# Mutations in an antibody Fv modelled against a Streptomyces CdiI immunity protein

The target was a CdiI immunity protein domain-containing protein from an unclassified Streptomyces.

Target sequence: MNPHVRNFFRVYLDLERGYENTGYLRPTLLSCKDSYVDLIRTGFEQIMSDTDFGPAEYEGLTDIEFPDKETLDAYLQDMYDYLFGDAPEQPMPPGQPESPDHLLHRRTPA

Starting Fv, numbered sequentially along each chain: VH: QVQLQESGPELVKPGASVKISCKASGYTFTSYSMSWVKQSNGKSLEWIGIIQPRNGRANYNQKFKGKATLTVDQASSTAYMQLNSLTSEDSAVYYCVRGNSLGFKDFYWGQGTTLTVSS VL: DIVLTQSPSSIYASLGERVTLTCKASQDLFKALNWFQQKPGKSPKTLIYRAKNLADGVPSRFSGGGSGQDYSLTISSLEFEDIGIYYCLQNFEHPYTFGGGTRLEIK

Structure prediction before any mutation:
């Protein structure tokens, strides 16, 4: 897995930030160097084609629970379309954000 | 090769509705957004709205909310735009445009559909 | 909405001349700025995407540049086929918006 996209998930798509309704994630990414943007795009494409990347792997990075791979893949596709395509709105993960204290506990390795 | 084929020219009366089609080929239809653009007086370009064929979700320029309705048919790889309550101000050339992936791919334009609204 | 101001509105130039068109945005576009050419009677054609990237089949005499709010399109040596109207488009945020166009004529 691309370490740049792994870090991107941990920093920008985690439990605290993945539910933010700001619309600034795409502008923030675009303010980075083109080479970094390309690495994140390529990393998304690789993950979205990975049959073994599922809710458990995603929760390990972000502390966000998805009910199944189909729902996760749809969210990842919607995020790709927002960040790298023409989709006007940042997608939201299922459920509701939890307190910061839950973030620390959910990041414990299995 | 990417190709967008729009329906032919329309001559309609004020108050009517029209539905313009855009048939896509040469790429995976559900992988790219489809936008619609109005060109008035052979010059002025305005972005009407955008639809994602994968899920059918559309977003509109506020100016065209209520005027335009965007839909898709995945089975035929065709996008549609319906324009309602037509007036002479709706007379224009309308383009379908396959969106780009944040500048990693080109925009591709249909050939345009001329709409004339005349009493 | 993001306003794109193209200048000049018209260019009258000689064959072989270097021509530069500008597009000024009302805010930072982070290079989400594209250039299109429309020849008479034709649909628009992409020249430049993401500020500087040449679209497929576009002659190398075309180049794009700029960042932030200020972008440019340069034709290094004007040719007769370059007559038409040139538009910039921002795809940074919705609604996407166009500049008013620059008409290029040959002297």
């Amino acid at each position: 897995m691309n370490p740049h996209v792994r870090n991107f998930f941990r920093v920008y798509l985690d439990l605290e930030r993945g539910y933010e309704n700001t619309g600034y994630l795409r502008p923030t990414l675009l303010s980075c160097k083109d080479s970094y943007v390309d690495l994140i795009r390529t990393g998304f494409e690789q993950i979205m084609s990975d049959t073994d990347f599922g809710p458990a792997e995603y929760e390990g990075l972000t502390d966000i629970e998805f009910p199944d791979k189909e729902t996760l893949d749809a969210y990842l596709q919607d995020m790709y379309d927002y960040l790298f395509g023409d989709a006007p709105e940042q997608p939201m993960p299922p459920g509701q954000p939890e307190s910061p204290d839950h973030l620390l506990h959910r990041r414990t390795p299995a | 090769q990417v190709q967008l084929q729009e329906s032919g020219p329309e001559l309609v009366k004020p108050g009517a509705s029209v539905k313009i089609s855009c048939k896509a080929s040469g790429y995976t239809f559900t992988s790219y957004s489809m936008s619609w653009v109005k060109q008035s007086n052979g010059k002025s370009l305005e972005w009407i709205g955008i639809i994602q064929p994968r899920n059918g979700r559309a977003n509109y320029n506020q100016k065209f909310k209520g005027k335009a309705t965007l839909t898709v048919d995945q089975a035929s790889s065709t996008a549609y735009m319906q324009l309602n309550s037509l007036t002479s101000e709706d007379s224009a050339v309308y383009y379908c445009v396959r969106g780009n992936s944040l500048g990693f791919k080109d925009f591709y334009w249909g050939q345009g559909t001329t709409l004339t609204v005349s009493s | 909405d993001i306003v794109l101001t193209q200048s000049p509105s018209s260019i009258y130039a000689s064959l072989g001349e270097r021509v530069t068109l500008t597009c000024k945005a009302s805010q930072d576009l982070f290079k989400a700025l594209n250039w299109f050419q429309q020849k008479p009677g034709k649909s628009p054609k992409t020249l430049i995407y993401r500020a500087k990237n040449l679209a497929d089949g576009v002659p190398s005499r075309f180049s794009g540049g700029g960042s932030g709010q200020d972008y440019s399109l340069t034709i290094s040596s004007l040719e007769f086929e370059d007559i038409g109207i040139y538009y910039c488009l921002q795809n940074f945020e919705h609604p996407y918006t166009f500049g008013g166009g620059t008409r290029l004529e040959i002297k």

All structures and effects reported here came from a structural model and remain untested predictions.

## VH N100->H and VL Y96->I

The first design, with VH N100->H and VL Y96->I, scored far below the starting Fv. VH N100, in CDR-H3, had only grazed target F84, G85 and D86, whereas VL Y96, in CDR-L3, had packed against D86 and hydrogen-bonded to it. Isoleucine cannot donate that side-chain bond, a plausible cost, although the variant could not be placed reliably.

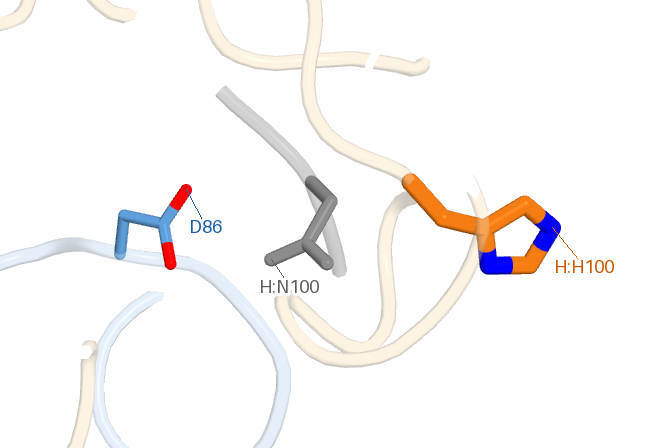
VH N100->H near target D86, with the old side chain gray, the new one orange and target residues blue. In every panel, a dashed line is a polar contact in that particular model; the description keeps to bonds found in a majority of the models.

## VH R54->Q and VL Y96->T

Combining VH R54->Q with VL Y96->T was predicted to be severely damaging. VH R54, in CDR-H2, had lain against target Q77 and formed salt bridges with D78 and D81. Glutamine lacks the charge for these, and threonine was probably too short to replace the tyrosine at D86. No dependable pose emerged.

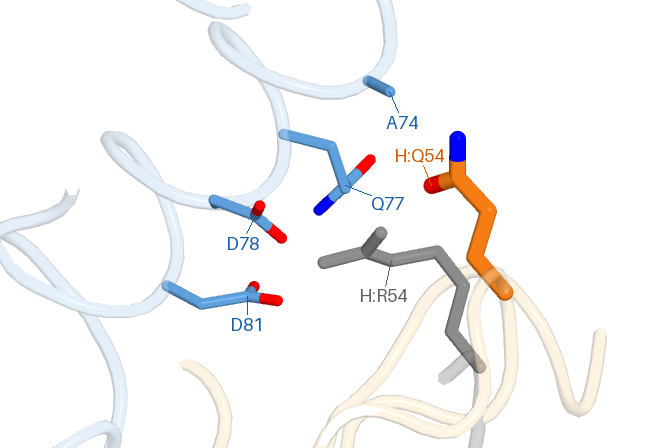
VH R54->Q with target Q77, D78 and D81.

## VH Q52->N and VH F104->L

VH Q52->N with VH F104->L underperformed heavily in silico, leaving the binding mode uncertain. VH Q52 had brushed target D81, A87 and P88, while VH F104 had packed against D38 and R41. Both replacements were smaller, so lost reach or surface may have mattered.

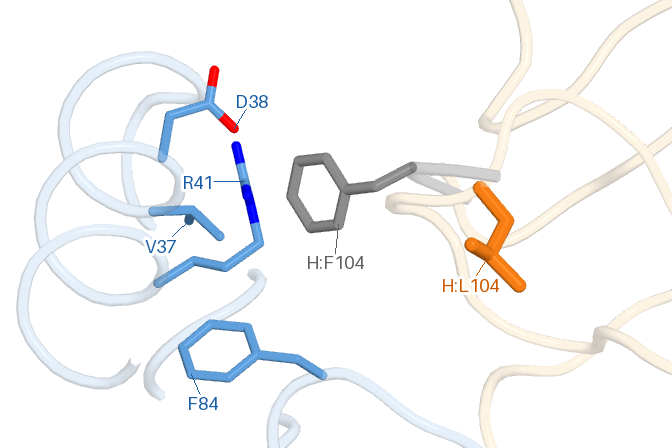
VH F104->L, laid onto the earlier design's pose, with target D38 and R41.

## VL F30->I, VL F92->Y and VL Y96->D

A design carrying VL F30->I, F92->Y and Y96->D also scored far below the start. VL F30 had been marginal, but VL F92 had rested on target P27 and hydrogen-bonded through its backbone to R26. Aspartate at VL 96 would bring a negative charge toward target D86, though without a reliable pose repulsion remained conjecture.

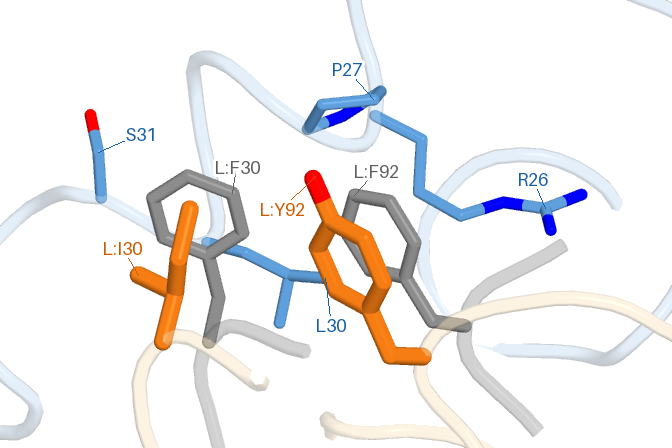
VL F92->Y and VL F30->I with target R26, P27, L30 and S31.

## VH S33->K and VL E93->Q

The model predicted VH S33->K with VL E93->Q to be highly damaging. VH S33, in CDR-H1, had hydrogen-bonded to target D86, and VL E93 had made no lasting contact. Lysine would complement the aspartate's charge but may have been too long for this spot; the complex was too uncertain to tell.

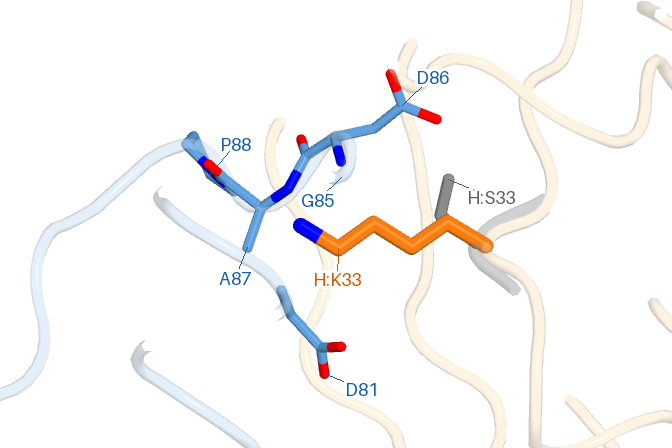
VH S33->K, laid onto the earlier design's pose, with target D81 and D86.

## VH Q52->T, VH R57->N and VH F104->E

Together, VH Q52->T, R57->N and F104->E underperformed the start in silico, again without a trustworthy pose. Neither CDR-H2 residue had engaged the target firmly. The glutamate replaced a ring lying against target D38 and R41, where it could have met repulsion as well as attraction.

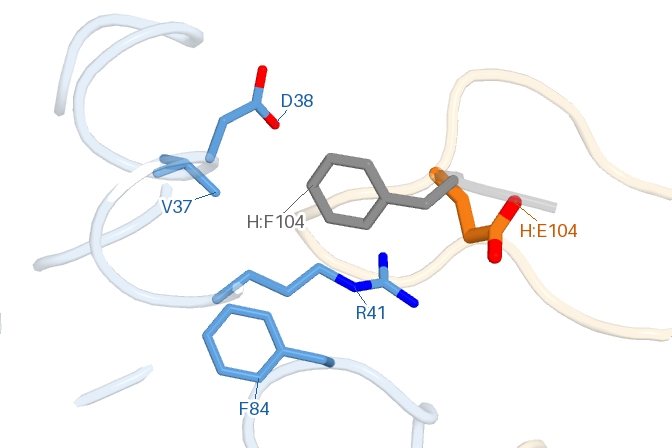
VH F104->E with target D38 and R41.

## VH F104->Y, VL F92->I and VL H94->Y

The combination of VH F104->Y, VL F92->I and VL H94->Y scored far below the start. Besides the phenylalanines at target D38, R41 and P27, it altered a histidine that had hydrogen-bonded to the D86 backbone and packed on P88. Tyrosine may not have reproduced that geometry, but no clear pose was available to show it.

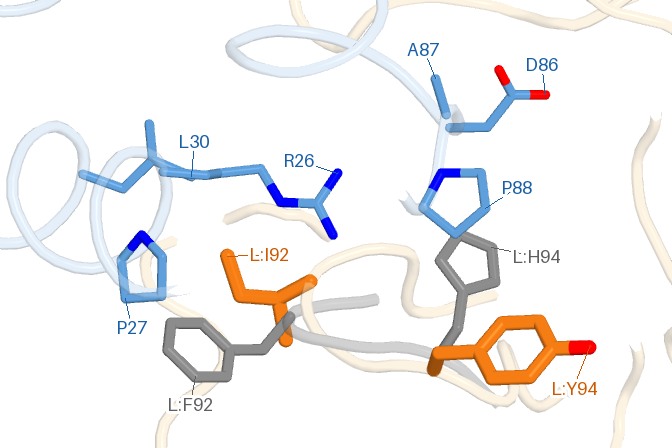
VL F92->I and VL H94->Y with target R26, P27, D86 and P88.

## VH N59->W and VH N100->Q

VH N59->W with VH N100->Q outperformed the start in silico and became the working design. Tryptophan kept the packing on target P88, offering proline a broad aromatic face. VH Q100 hydrogen-bonded through its backbone to D86, which the asparagine had scarcely reached. Elsewhere, VH Q52 gained a hydrogen bond to D81 and VH R57 a salt bridge with E89, suggesting that the benefit was spread across the interface.

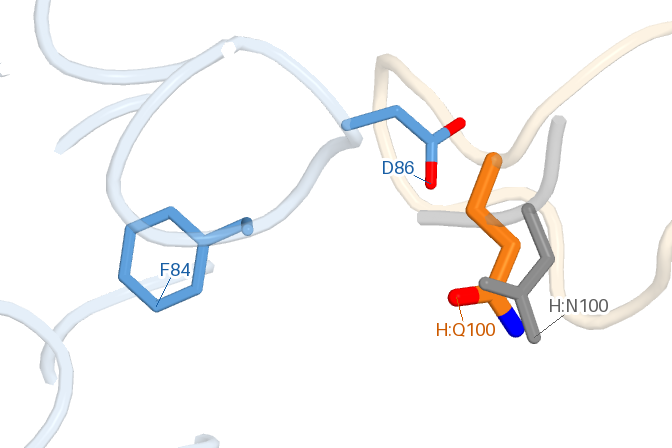
VH N100->Q with target F84 and D86.

## VH R54->P and VL F30->Y

Adding VH R54->P and VL F30->Y was predicted to be damaging. The tyrosine packed on target L30 and S31 just as phenylalanine had. Proline, however, gave up the arginine's contacts with Q77, D78 and D81, and the VH R57 bridge to E89 disappeared. Lost charge pairing was the likelier cause.

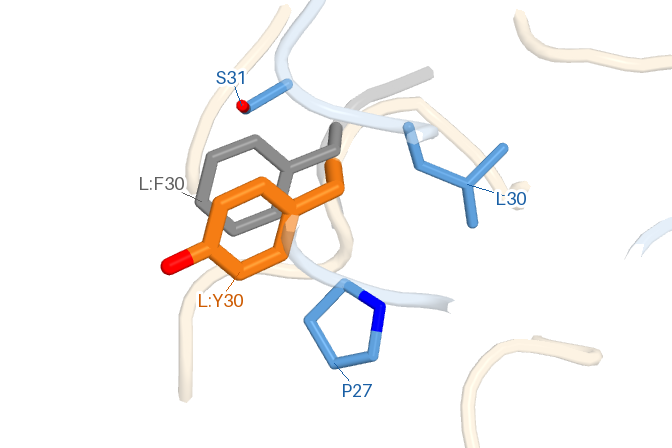
VL F30->Y with target P27, L30 and S31.

## VH G103->P and VL N53->K

With VH G103->P and VL N53->K, the Fv scored below the working design. Both residues gained contacts: proline packed on target R41, and the CDR-L2 lysine formed a salt bridge with D34. Meanwhile VL F30 left target L30 and S31, and VL F92 left L30, which may have outweighed the gains.

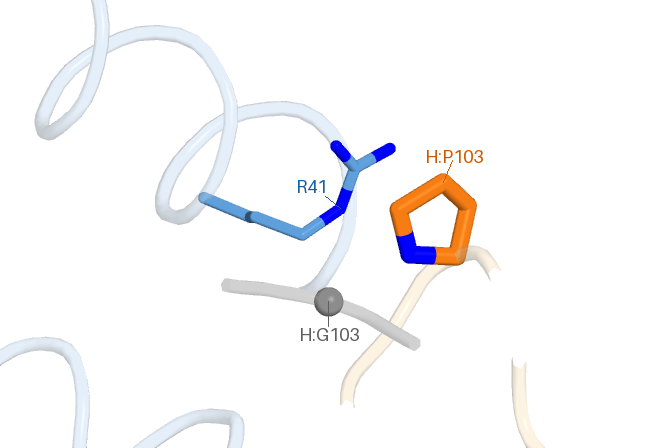
VH G103->P with target R41, the old binder laid onto the new pose.

## VH S101->R, VH G103->P and VH F104->Y

The CDR-H3 mutations S101->R, G103->P and F104->Y were jointly predicted to be advantageous, giving a new working design. VH S101 had by then lost steady contact, whereas the longer, positive arginine packed on target Y80 and paired with D81. Proline met R41, and neither aromatic residue at VH 104 touched the target consistently. The gain came despite lost hydrogen bonds from VH S33 to D86 and VL N91 to R26.

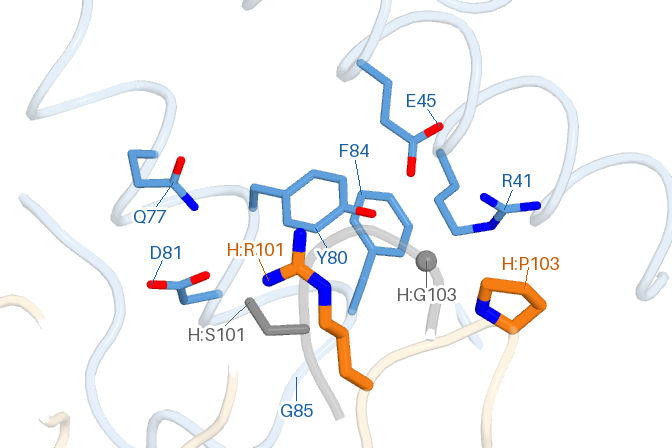
VH S101->R and VH G103->P with target R41, Y80 and D81.

## VH S33->W, VH Q52->E and VH P103->A

The design with VH S33->W, Q52->E and P103->A underperformed in silico. In a shifted pose, tryptophan hydrogen-bonded to target D81 and packed on A87 and P88, while alanine traded R41 packing for a backbone bond with F84. Glutamate replaced the glutamine's hydrogen bond to D81 with a negative charge close to D78 and D81, probably an unfavorable exchange.

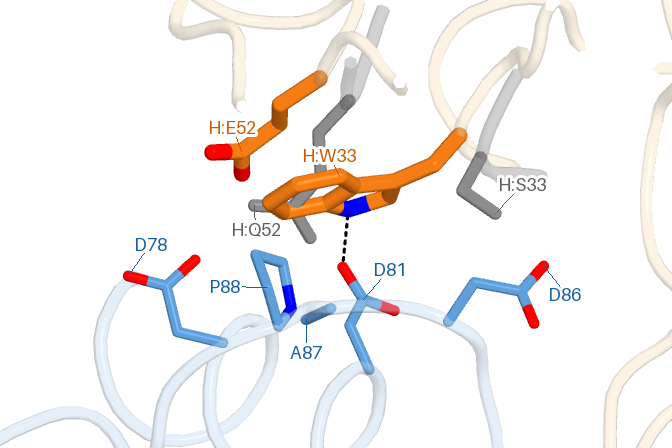
VH S33->W and VH Q52->E with target D78, D81, A87 and P88.

## VH W59->N and VH L102->G

Pairing VH W59->N with VH L102->G scored below the working design. Asparagine retained target P88 but lost the tryptophan's packing and hydrogen bond with E89. Glycine preserved the backbone bond to F84 yet had no side chain to pack against its ring, and may also have loosened CDR-H3.

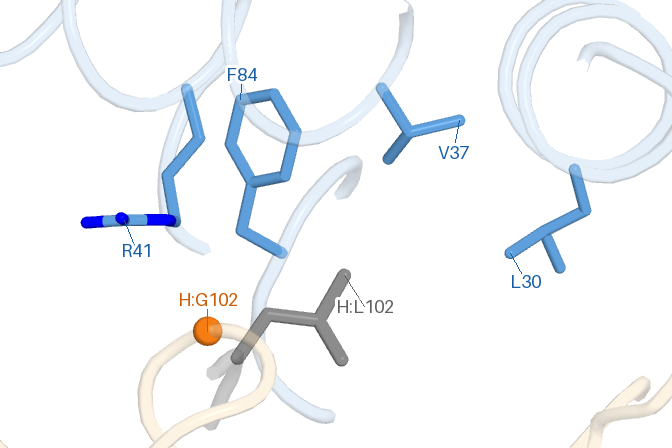
VH L102->G with target L30 and F84.

## VH G99->H, VH L102->F and VL F92->I

VH G99->H, VH L102->F and VL F92->I were predicted to be tolerated, scoring about level with the working design, and were not retained. The pose moved. Histidine packed and hydrogen-bonded at target D86, phenylalanine covered L30 and F84 while keeping the backbone bond, and isoleucine exchanged P27 packing for a backbone bond to R26. Losing the VH R54 bridge to D78 and the VH R57 bridge to E89 may have offset these additions.

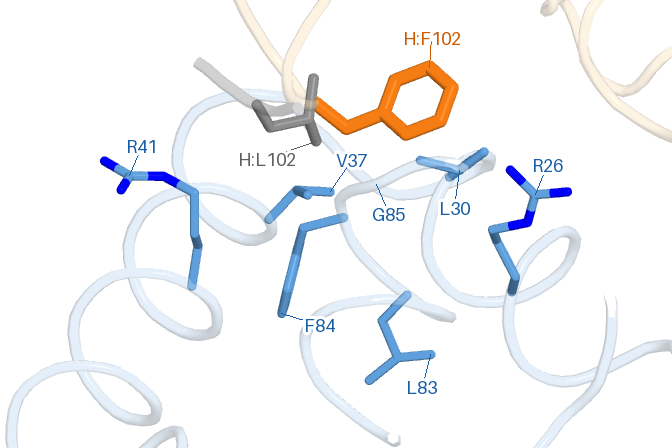
VH L102->F with target L30 and F84.

## VH W59->N and VH P103->G

Reverting two positions, through VH W59->N and VH P103->G, was also predicted to be tolerated, and the working design stood. Packing on target E89 and R41 fell away, while VL N91 and F92 regained backbone bonds to R26. Neither tryptophan nor proline therefore seemed essential. By inference, VH L102->G was the costlier half of its pair, and VH R101 probably contributed to the earlier CDR-H3 gain.

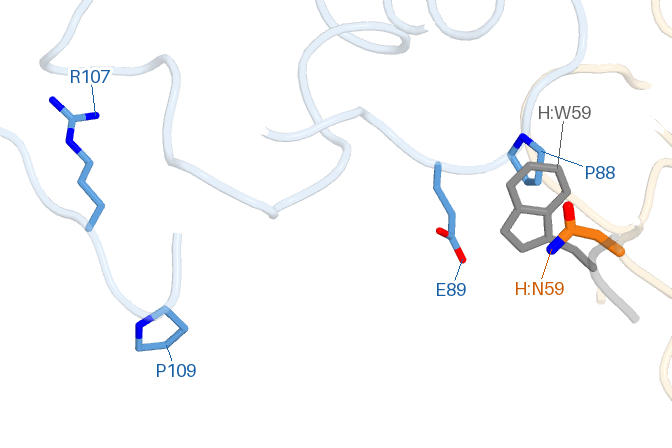
VH W59->N with target P88 and E89.

## VH W59->H and VH R101->W

In silico, VH W59->H with VH R101->W underperformed the working design. Histidine held target P88 but not E89. The new tryptophan hydrogen-bonded to Y80 but could not replace the arginine's salt bridge with D81, and VH R54 lost its bridge to D78. Weaker charge pairing with this acidic helix was a plausible explanation.

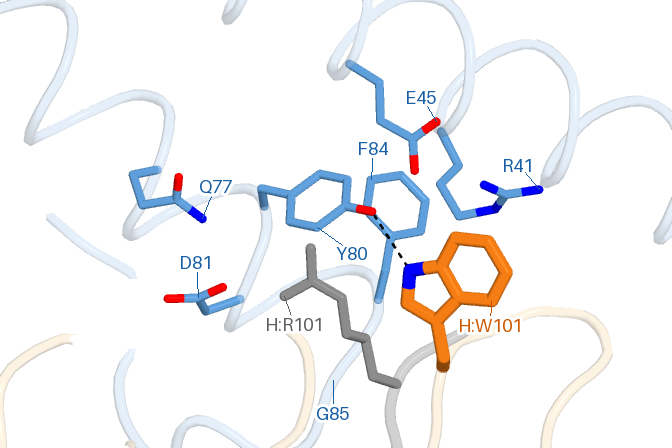
VH R101->W with target Y80 and D81.

## VH K105->E and VL N53->K

VH K105->E with VL N53->K scored above the working design and replaced it. VL K53 again bridged to target D34, where asparagine had made no stable contact. VH S33 and the VH Q100 side chain hydrogen-bonded to D86, although VH R101 moved close to the like-charged R41. Neither residue at VH 105 engaged the target steadily, so the contacts did not reveal its role. Since VL K53 had also appeared in a poorer design, its value seemed to depend on context.

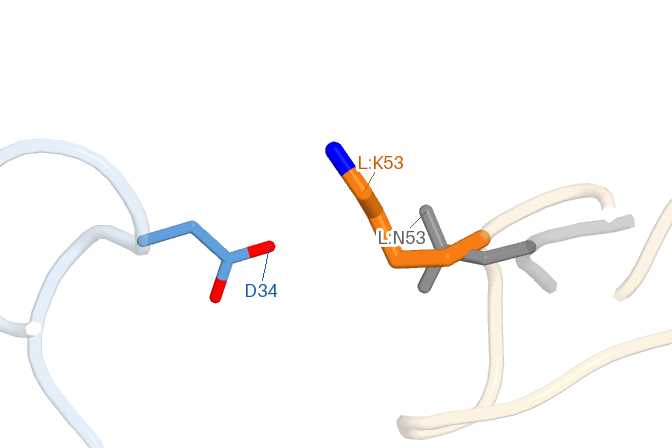
VL N53->K with target D34.

## The resulting Fv and the target's preferences

This last design was the best overall, scoring far above the start with a confidently modelled interface. It carried VH N59->W, N100->Q, S101->R, G103->P, F104->Y and K105->E, together with VL N53->K.

Final Fv: VH: QVQLQESGPELVKPGASVKISCKASGYTFTSYSMSWVKQSNGKSLEWIGIIQPRNGRAWYNQKFKGKATLTVDQASSTAYMQLNSLTSEDSAVYYCVRGQRLPYEDFYWGQGTTLTVSS VL: DIVLTQSPSSIYASLGERVTLTCKASQDLFKALNWFQQKPGKSPKTLIYRAKKLADGVPSRFSGGGSGQDYSLTISSLEFEDIGIYYCLQNFEHPYTFGGGTRLEIK

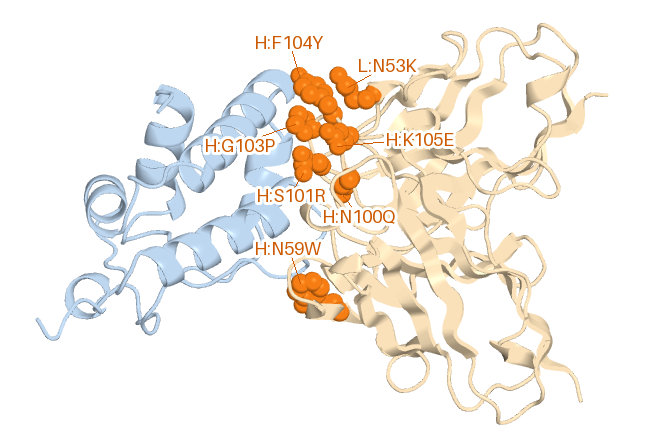
The final complex, with the target pale blue, the binder pale orange and side chains differing from the start as orange spheres.

The predictions favored neutral hydrogen-bond donors around target D86, supplied by VH S33, VH Q100, VL H94 and VL Y96. The acidic helical surfaces suited positive side chains: VH R54 at D78 and D81, supported by the neutral VH Q52, and VL R50 and K53 at D34. Arginine was also favored at VH 101, although it finally contacted Y80 and R41 rather than D81.

Target L30 and F84 appeared to need a sizeable hydrophobic residue at VH 102, either leucine or phenylalanine. VL F30 and F92 covered P27, and VH P103 and Y104 lay against D34 and D38, while VH 59, at P88, seemed comparatively permissive.

The predictions argued against replacing VL Y96, removing the charge at VH 54 or 101, placing an acid at VH 52, enlarging VH S33 and reducing VH 102 to glycine. Because every design combined mutations, each of these preferences remained an inference.